Redesigning a minibinder against a bacterial SCP2 domain

The target is a bacterial SCP2 domain-containing protein: MATFNDLKSGLETAFVPEGAEGVEATIQINIEDLTNFYVDINDGNLTVEEGEHADPGLTLTFDSQETMEKVFSGDQQAAMGAFMQGKVKFSGDMGLGQKLGSVFKAPE

The starting binder has 64 residues and three helices: DLEELLRYVAENAEENPELMSELAREVAERLLRERGGEPSEEEKRELQESFIIFIQFQVGRRNQ

The site has a hydrophobic patch around the target's Met80, Phe83 and Met84, a strand carrying Phe90, and accessible backbone near Phe72 and Gly101. The binder lays its third helix across this surface, while the other two reach the patch. Every structure and outcome here is a prediction, with no experimental measurement behind it.

Each step modifies the template, meaning the best design so far. Residues numbered above 64 belong to the target; lower numbers are the binder's unless stated otherwise.

We begin with Leu31 to Trp and Phe54 to Pro. Leu31, on the second helix, touches Met84; Phe54, on the third, sits against Ala79, Met80, Phe83 and Phe90. The pair is expected to weaken binding greatly. No reliable pose emerges. Proline probably disrupts the helix as well as removing the ring, though tryptophan may contribute.

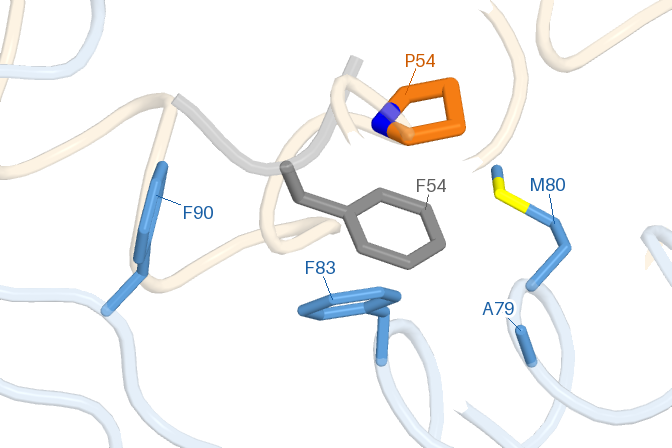
Phe54 to Pro, old side chain gray and new orange, with the target's Met80, Phe83 and Phe90 in blue. Each close-up shows one of several predicted models, with close polar atoms joined by dashes; the text follows the consensus of the predictions, so the two can differ.

Next come Glu49 to Leu, Phe57 to Gln and Arg61 to Trp. Glu49 hydrogen-bonds to the Gly92 backbone and Arg61 to those of Phe72 and Phe104, while Phe57 nestles among Val71, Phe72, Phe90 and Leu100. The variant shows much poorer predicted binding. It cannot be placed confidently, plausibly because polar and hydrophobic groups now face unsuitable partners.

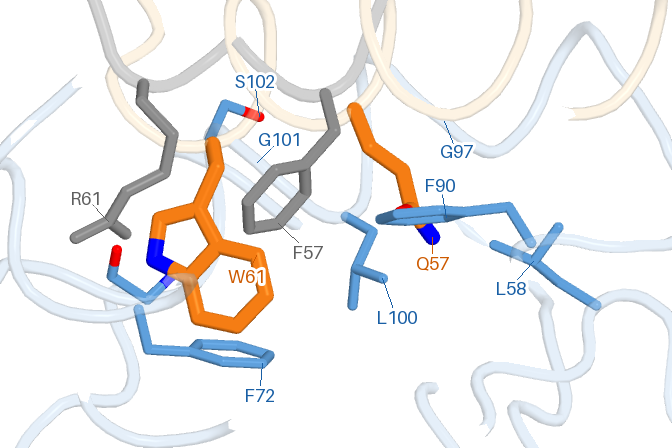
Phe57 to Gln and Arg61 to Trp, overlaid on the template's pose near the target's Phe72, Phe90 and Phe104.

Ser50 to Phe and Gln64 to His replace residues bonded to target backbone, the first at Phe90, the second at Gly101, Ser102 and Phe104. Carrying both, the binder forms a weaker modelled interaction than the template does. Those hydrogen bonds vanish, Phe50 reaches Ala79, Met80 and Val88, and the first helix loses its methionine contacts, suggesting that the ring displaces the binder.

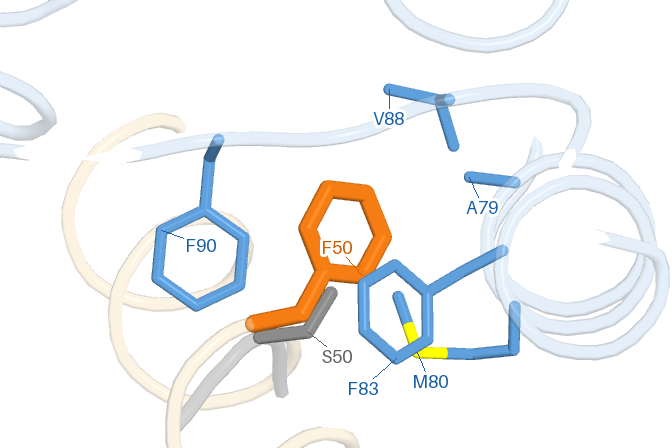
Ser50 to Phe, with the template overlaid on the new pose, near the target's Met80, Phe83 and Phe90.

Ile53 to Trp and Phe57 to Leu alter two neighbours of Phe90; Ile53 also touches the target's Leu58 and Met94. With these in place, predicted binding falls. The pose is uncertain, but tryptophan may be too bulky, or leucine too small.

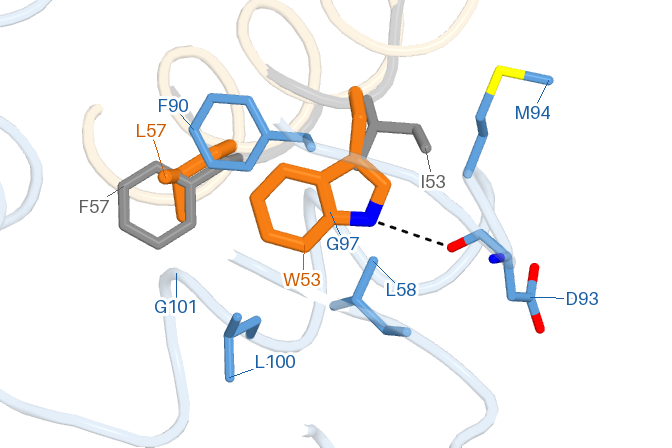
Ile53 to Trp and Phe57 to Leu beside the target's Phe90, Met94 and Leu100.

Leu47 to Phe changes a residue grazing Phe83, and Arg61 to Gln changes the partner of the Phe72 and Phe104 backbones. Together they are expected to leave binding about as is. Phe47 rests on Phe83 and Gln61 bonds to the Val71 and Gly101 backbones, apparently an even trade. The template stays.

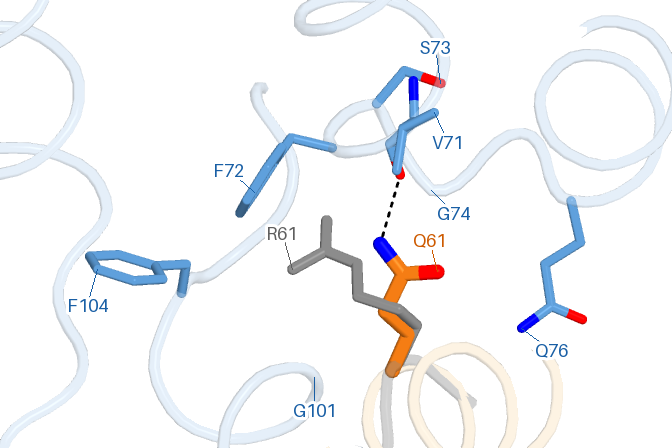
Arg61 to Gln near the target's Val71, Phe72 and Gly101.

Glu14 to Leu and Arg62 to Asn involve a first-helix hydrogen bond to Gln98 and a third-helix contact with Gln76. The variant shows essentially unchanged computed binding and is not kept. Both interactions fade, so neither seems essential.

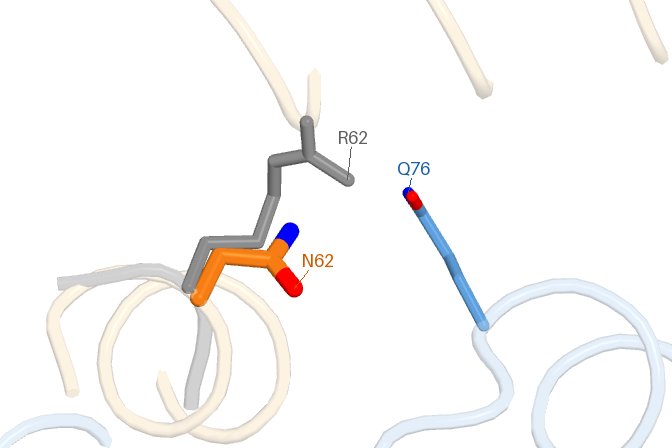
Arg62 to Asn beside the target's Gln76.

Arg61 to Gln returns with Leu6 to Met, at a first-helix position touching Met80 and Met84. Carrying these, the binder forms a stronger predicted interaction and becomes the template. Met6 additionally reaches Phe83, Gln61 again bonds to Val71 and Gly101, and Gln58 bonds to the Gln76 backbone. Flexible methionine may fit the patch better, although neither replacement is tested alone.

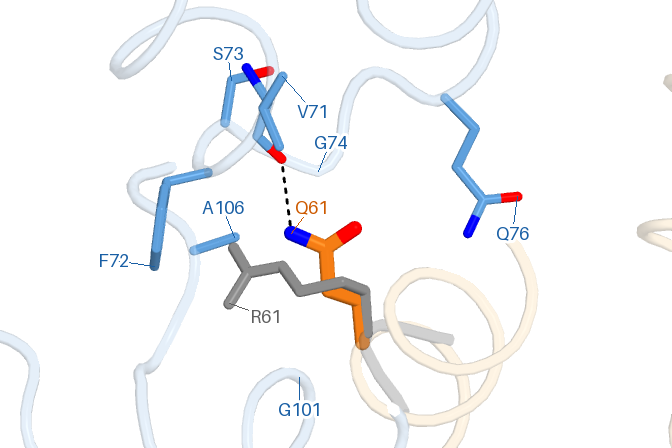
Arg61 to Gln among the target's Val71, Gln76 and Gly101.

The next step combines Arg35 to Ser, Val59 to Glu and Gln61 to Trp. Arg35 skims the patch, Val59 touches Gln98, and Gln61 holds target backbone. With all three in place, modelled binding falls. Trp61 lies against Phe72 and Lys105 through Pro107, but that packing probably cannot repay the hydrogen bonds lost at positions 58 and 61.

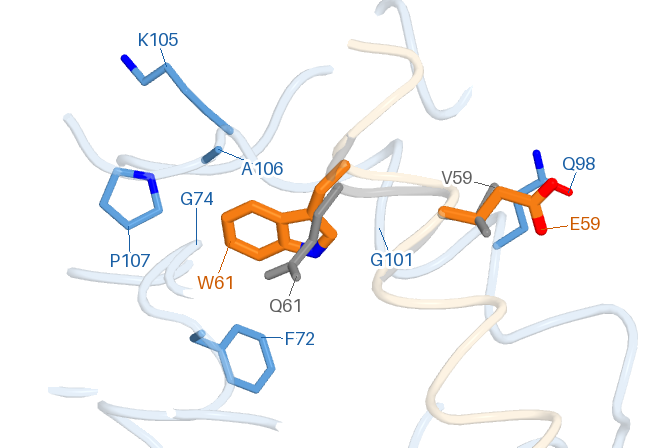
Gln61 to Trp and Val59 to Glu near the target's Phe72, Gln98 and Lys105.

Ile53 to Phe and Gln58 to Asn alter the packing against Phe90 and Met94 and the bonds to Gln76. They are expected to weaken binding sharply. Phe53 reaches the target's Leu60 and Leu100, but Phe57 loses Phe90, and Asn58 makes no hydrogen bond to Gln76. The ring may crowd its neighbour while the shorter amide falls out of bonding range.

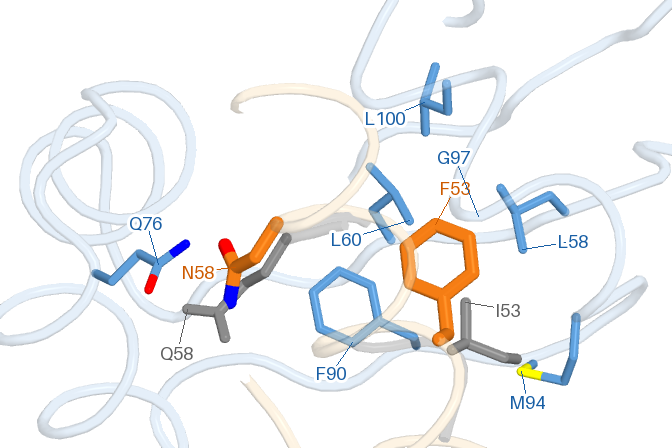
Ile53 to Phe and Gln58 to Asn with the target's Gln76, Phe90 and Met94.

Phe54 to Met, Gln56 to Gly and Phe57 to Gly replace both rings flanking Phe90 and a contact with Gly97 and Gln98. The variant shows far poorer predicted binding. No convincing pose remains, likely reflecting lost hydrophobic bulk and a floppier helix.

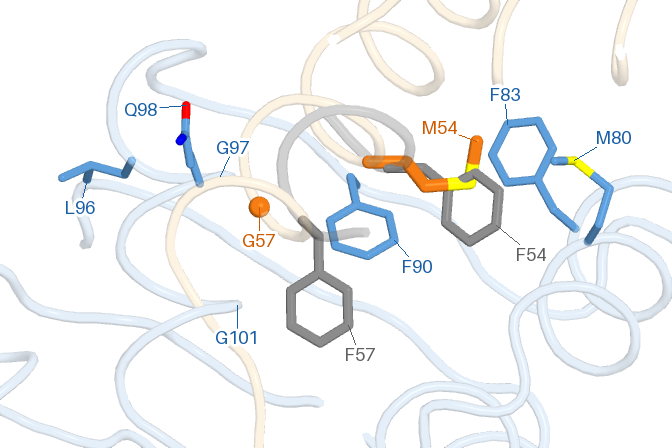
Phe54 to Met and Phe57 to Gly, overlaid on the template's pose near the target's Phe83, Phe90 and Gly101.

Gln56 to Gly now accompanies Ser50 to Asn and Ile52 to Met. Ser50 bonds to the Phe90 backbone, and Ile52 touches Met94. Carrying all three, the binder forms a stronger modelled interaction and becomes the template. Asn50 keeps the bond and adds contact with Lys89, perhaps fitting the strand better. Met52 still touches Met94, and the Gln56 side chain appears dispensable.

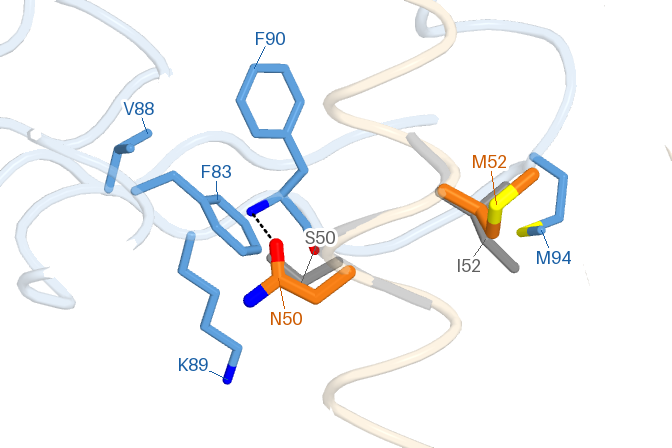
Ser50 to Asn and Ile52 to Met beside the target's Lys89, Phe90 and Met94.

Met6 to Lys and Phe54 to Val change two residues covering Met80 and Phe83. With them in place, predicted binding falls steeply. There is no dependable pose; a charge and a small branched side chain probably cover this hydrophobic surface badly.

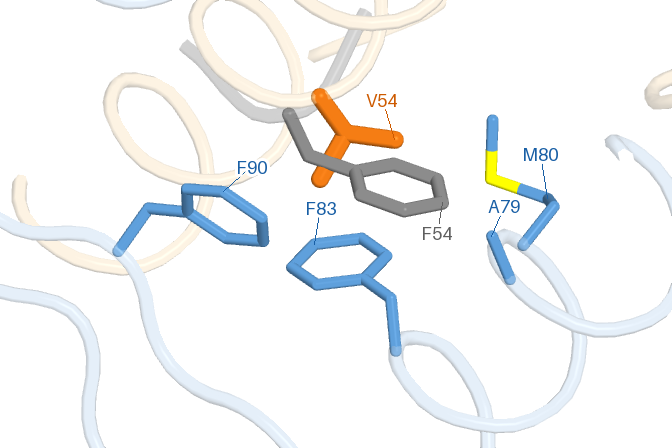
Phe54 to Val beside the target's Met80, Phe83 and Phe90.

Leu19 to Glu, in the second helix, and Gly37 to Ile, in the following loop, involve no lasting target contact. They are expected to improve binding, and both enter the template. Neither new residue engages the target, though Glu46 gains a salt bridge to Lys89, Phe51 reaches Met80, and some other packing is lost. The contacts offer no direct explanation.

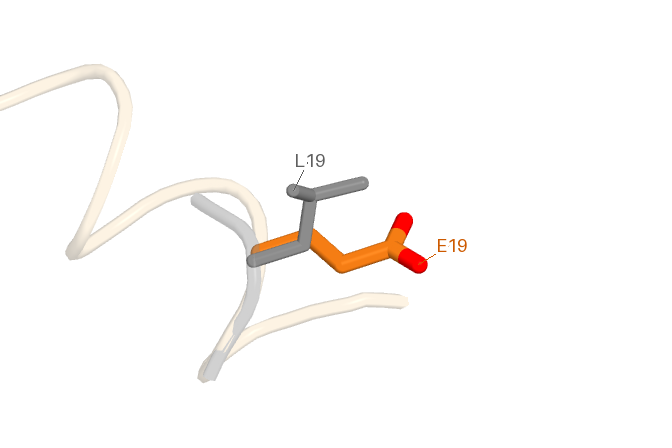
Leu19 to Glu, with no target residue near enough to draw.

Leu31 to Val and Phe51 to Tyr change residues that share Phe83 and touch Met84 and Met80, respectively. The variant shows poorer computed binding. Val31 loses Phe83 and Tyr51 loses Met80, suggesting that shorter reach or an added hydroxyl loosens the packing.

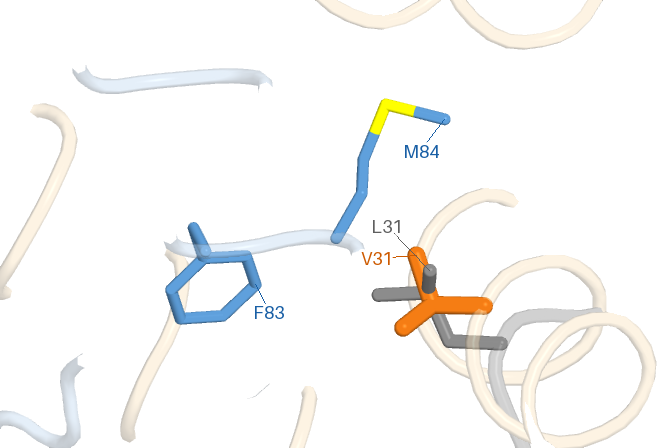
Leu31 to Val beside the target's Phe83 and Met84.

Leu31 to Lys and Leu47 to Phe replace two leucines resting on Phe83. Carrying these, the binder forms a much weaker predicted interaction than the template does. Lys31 trades its packing for a bond to the Met84 backbone, while Phe47 keeps Phe83. Lysine is the likelier cause, since Phe47 appeared earlier in a neutral pair.

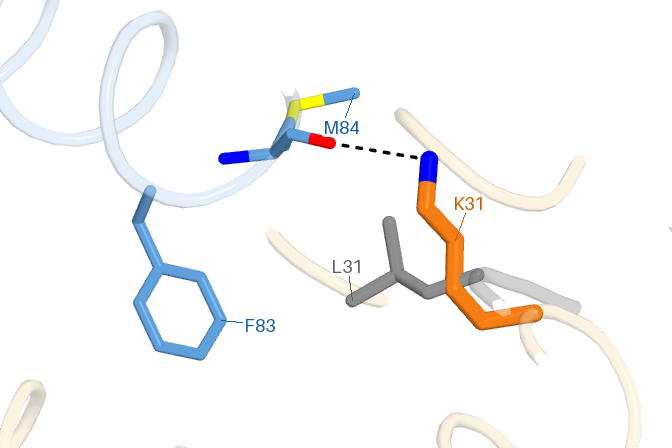
Leu31 to Lys beside the target's Phe83 and Met84.

Met6 to Phe changes a contact with Met80 and Met84, and Ile37 to Glu a loop residue off the interface. With both in place, modelled binding falls substantially. Phe6 adds Phe83, but Leu31 loses it and the Glu46 salt bridge disappears. The rigid ring may crowd the patch, or the loop may matter indirectly.

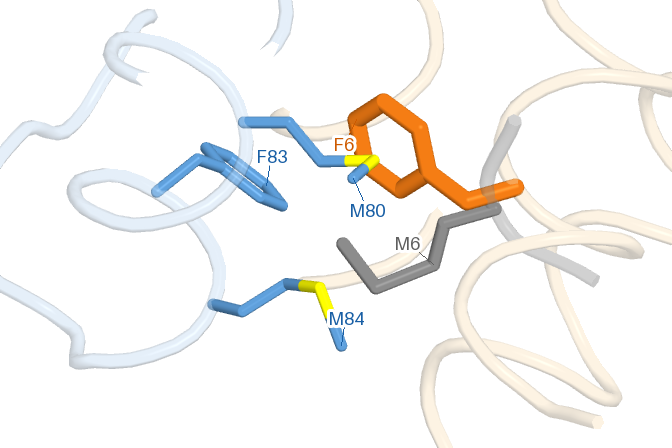
Met6 to Phe with the target's Met80, Phe83 and Met84.

In Arg7 to Glu and Gln61 to Phe, the arginine only brushes Gln77 and Met80, whereas the glutamine bonds to Val71, Gln76 and Gly101. The pair is expected to weaken binding greatly. Phe61 keeps the main-chain bond to Gly101 and touches Phe72, Lys105 and Ala106. As with tryptophan, lost side-chain hydrogen bonds are a likely cost, though the charge reversal may contribute.

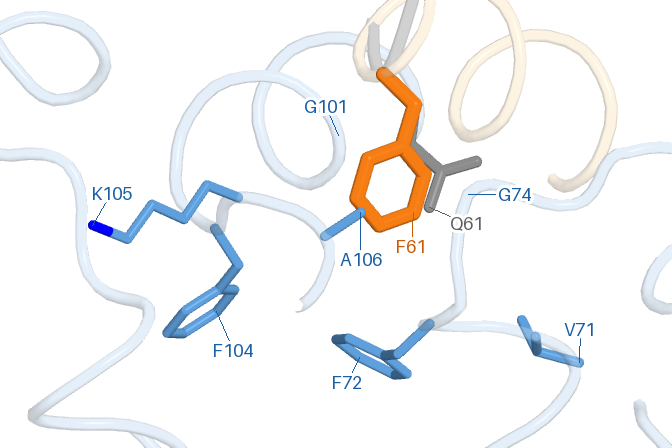
Gln61 to Phe near the target's Val71, Phe72 and Lys105.

Leu2 to Pro and Val59 to Glu alter contacts with Met84 and Gln98, respectively. The variant shows much poorer predicted binding. Pro2 leaves the target and Glu59 scarcely reaches Gln98, so lost packing at either edge could be responsible.

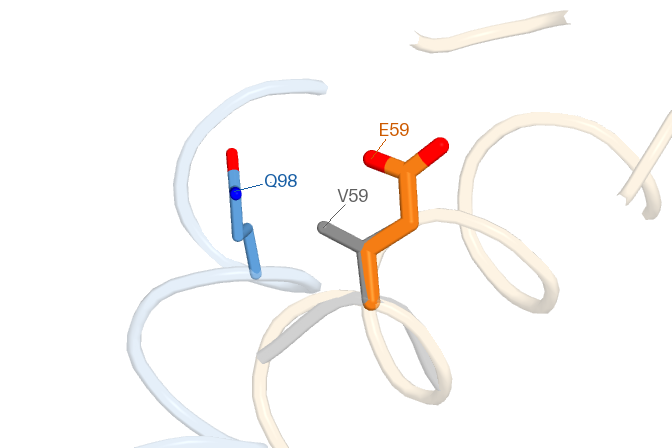
Val59 to Glu beside the target's Gln98.

The best design carries Met6, Glu19, Ile37, Asn50, Met52, Gly56 and Gln61. It has a confidently modelled interface and is predicted to bind far better than the start: DLEELMRYVAENAEENPEEMSELAREVAERLLRERGIEPSEEEKRELQENFMIFIGFQVGQRNQ

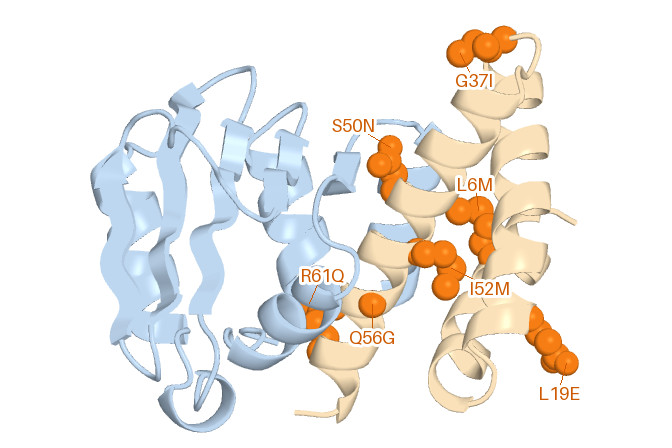
The final complex, target pale blue and binder pale orange, with side chains that differ from the start as orange spheres.

The predictions favor a hydrophobic third-helix face, with Ile53, Phe54 and Phe57 around the target's Phe90. They favor nonpolar cover over Met80, Phe83 and Met84, supplied by Leu2, Met6, Leu31, Leu47 and Phe51. Around this core they prefer amides that reach target backbone: Asn50 to Phe90, Gln58 to Gln76, Gln61 to Val71, and Gln64 to Gly101 and Phe104, with Glu46 pairing with Lys89 nearby.

Because replacements always come in groups, individual preferences remain inferences. Still, the predictions argue against shrinking the rings at 54 and 57, putting lysine at 6 or 31 or glutamate at 59, introducing proline into contacting helices, and placing aromatics at 6, 50, 53 or 61, even where they add new contacts.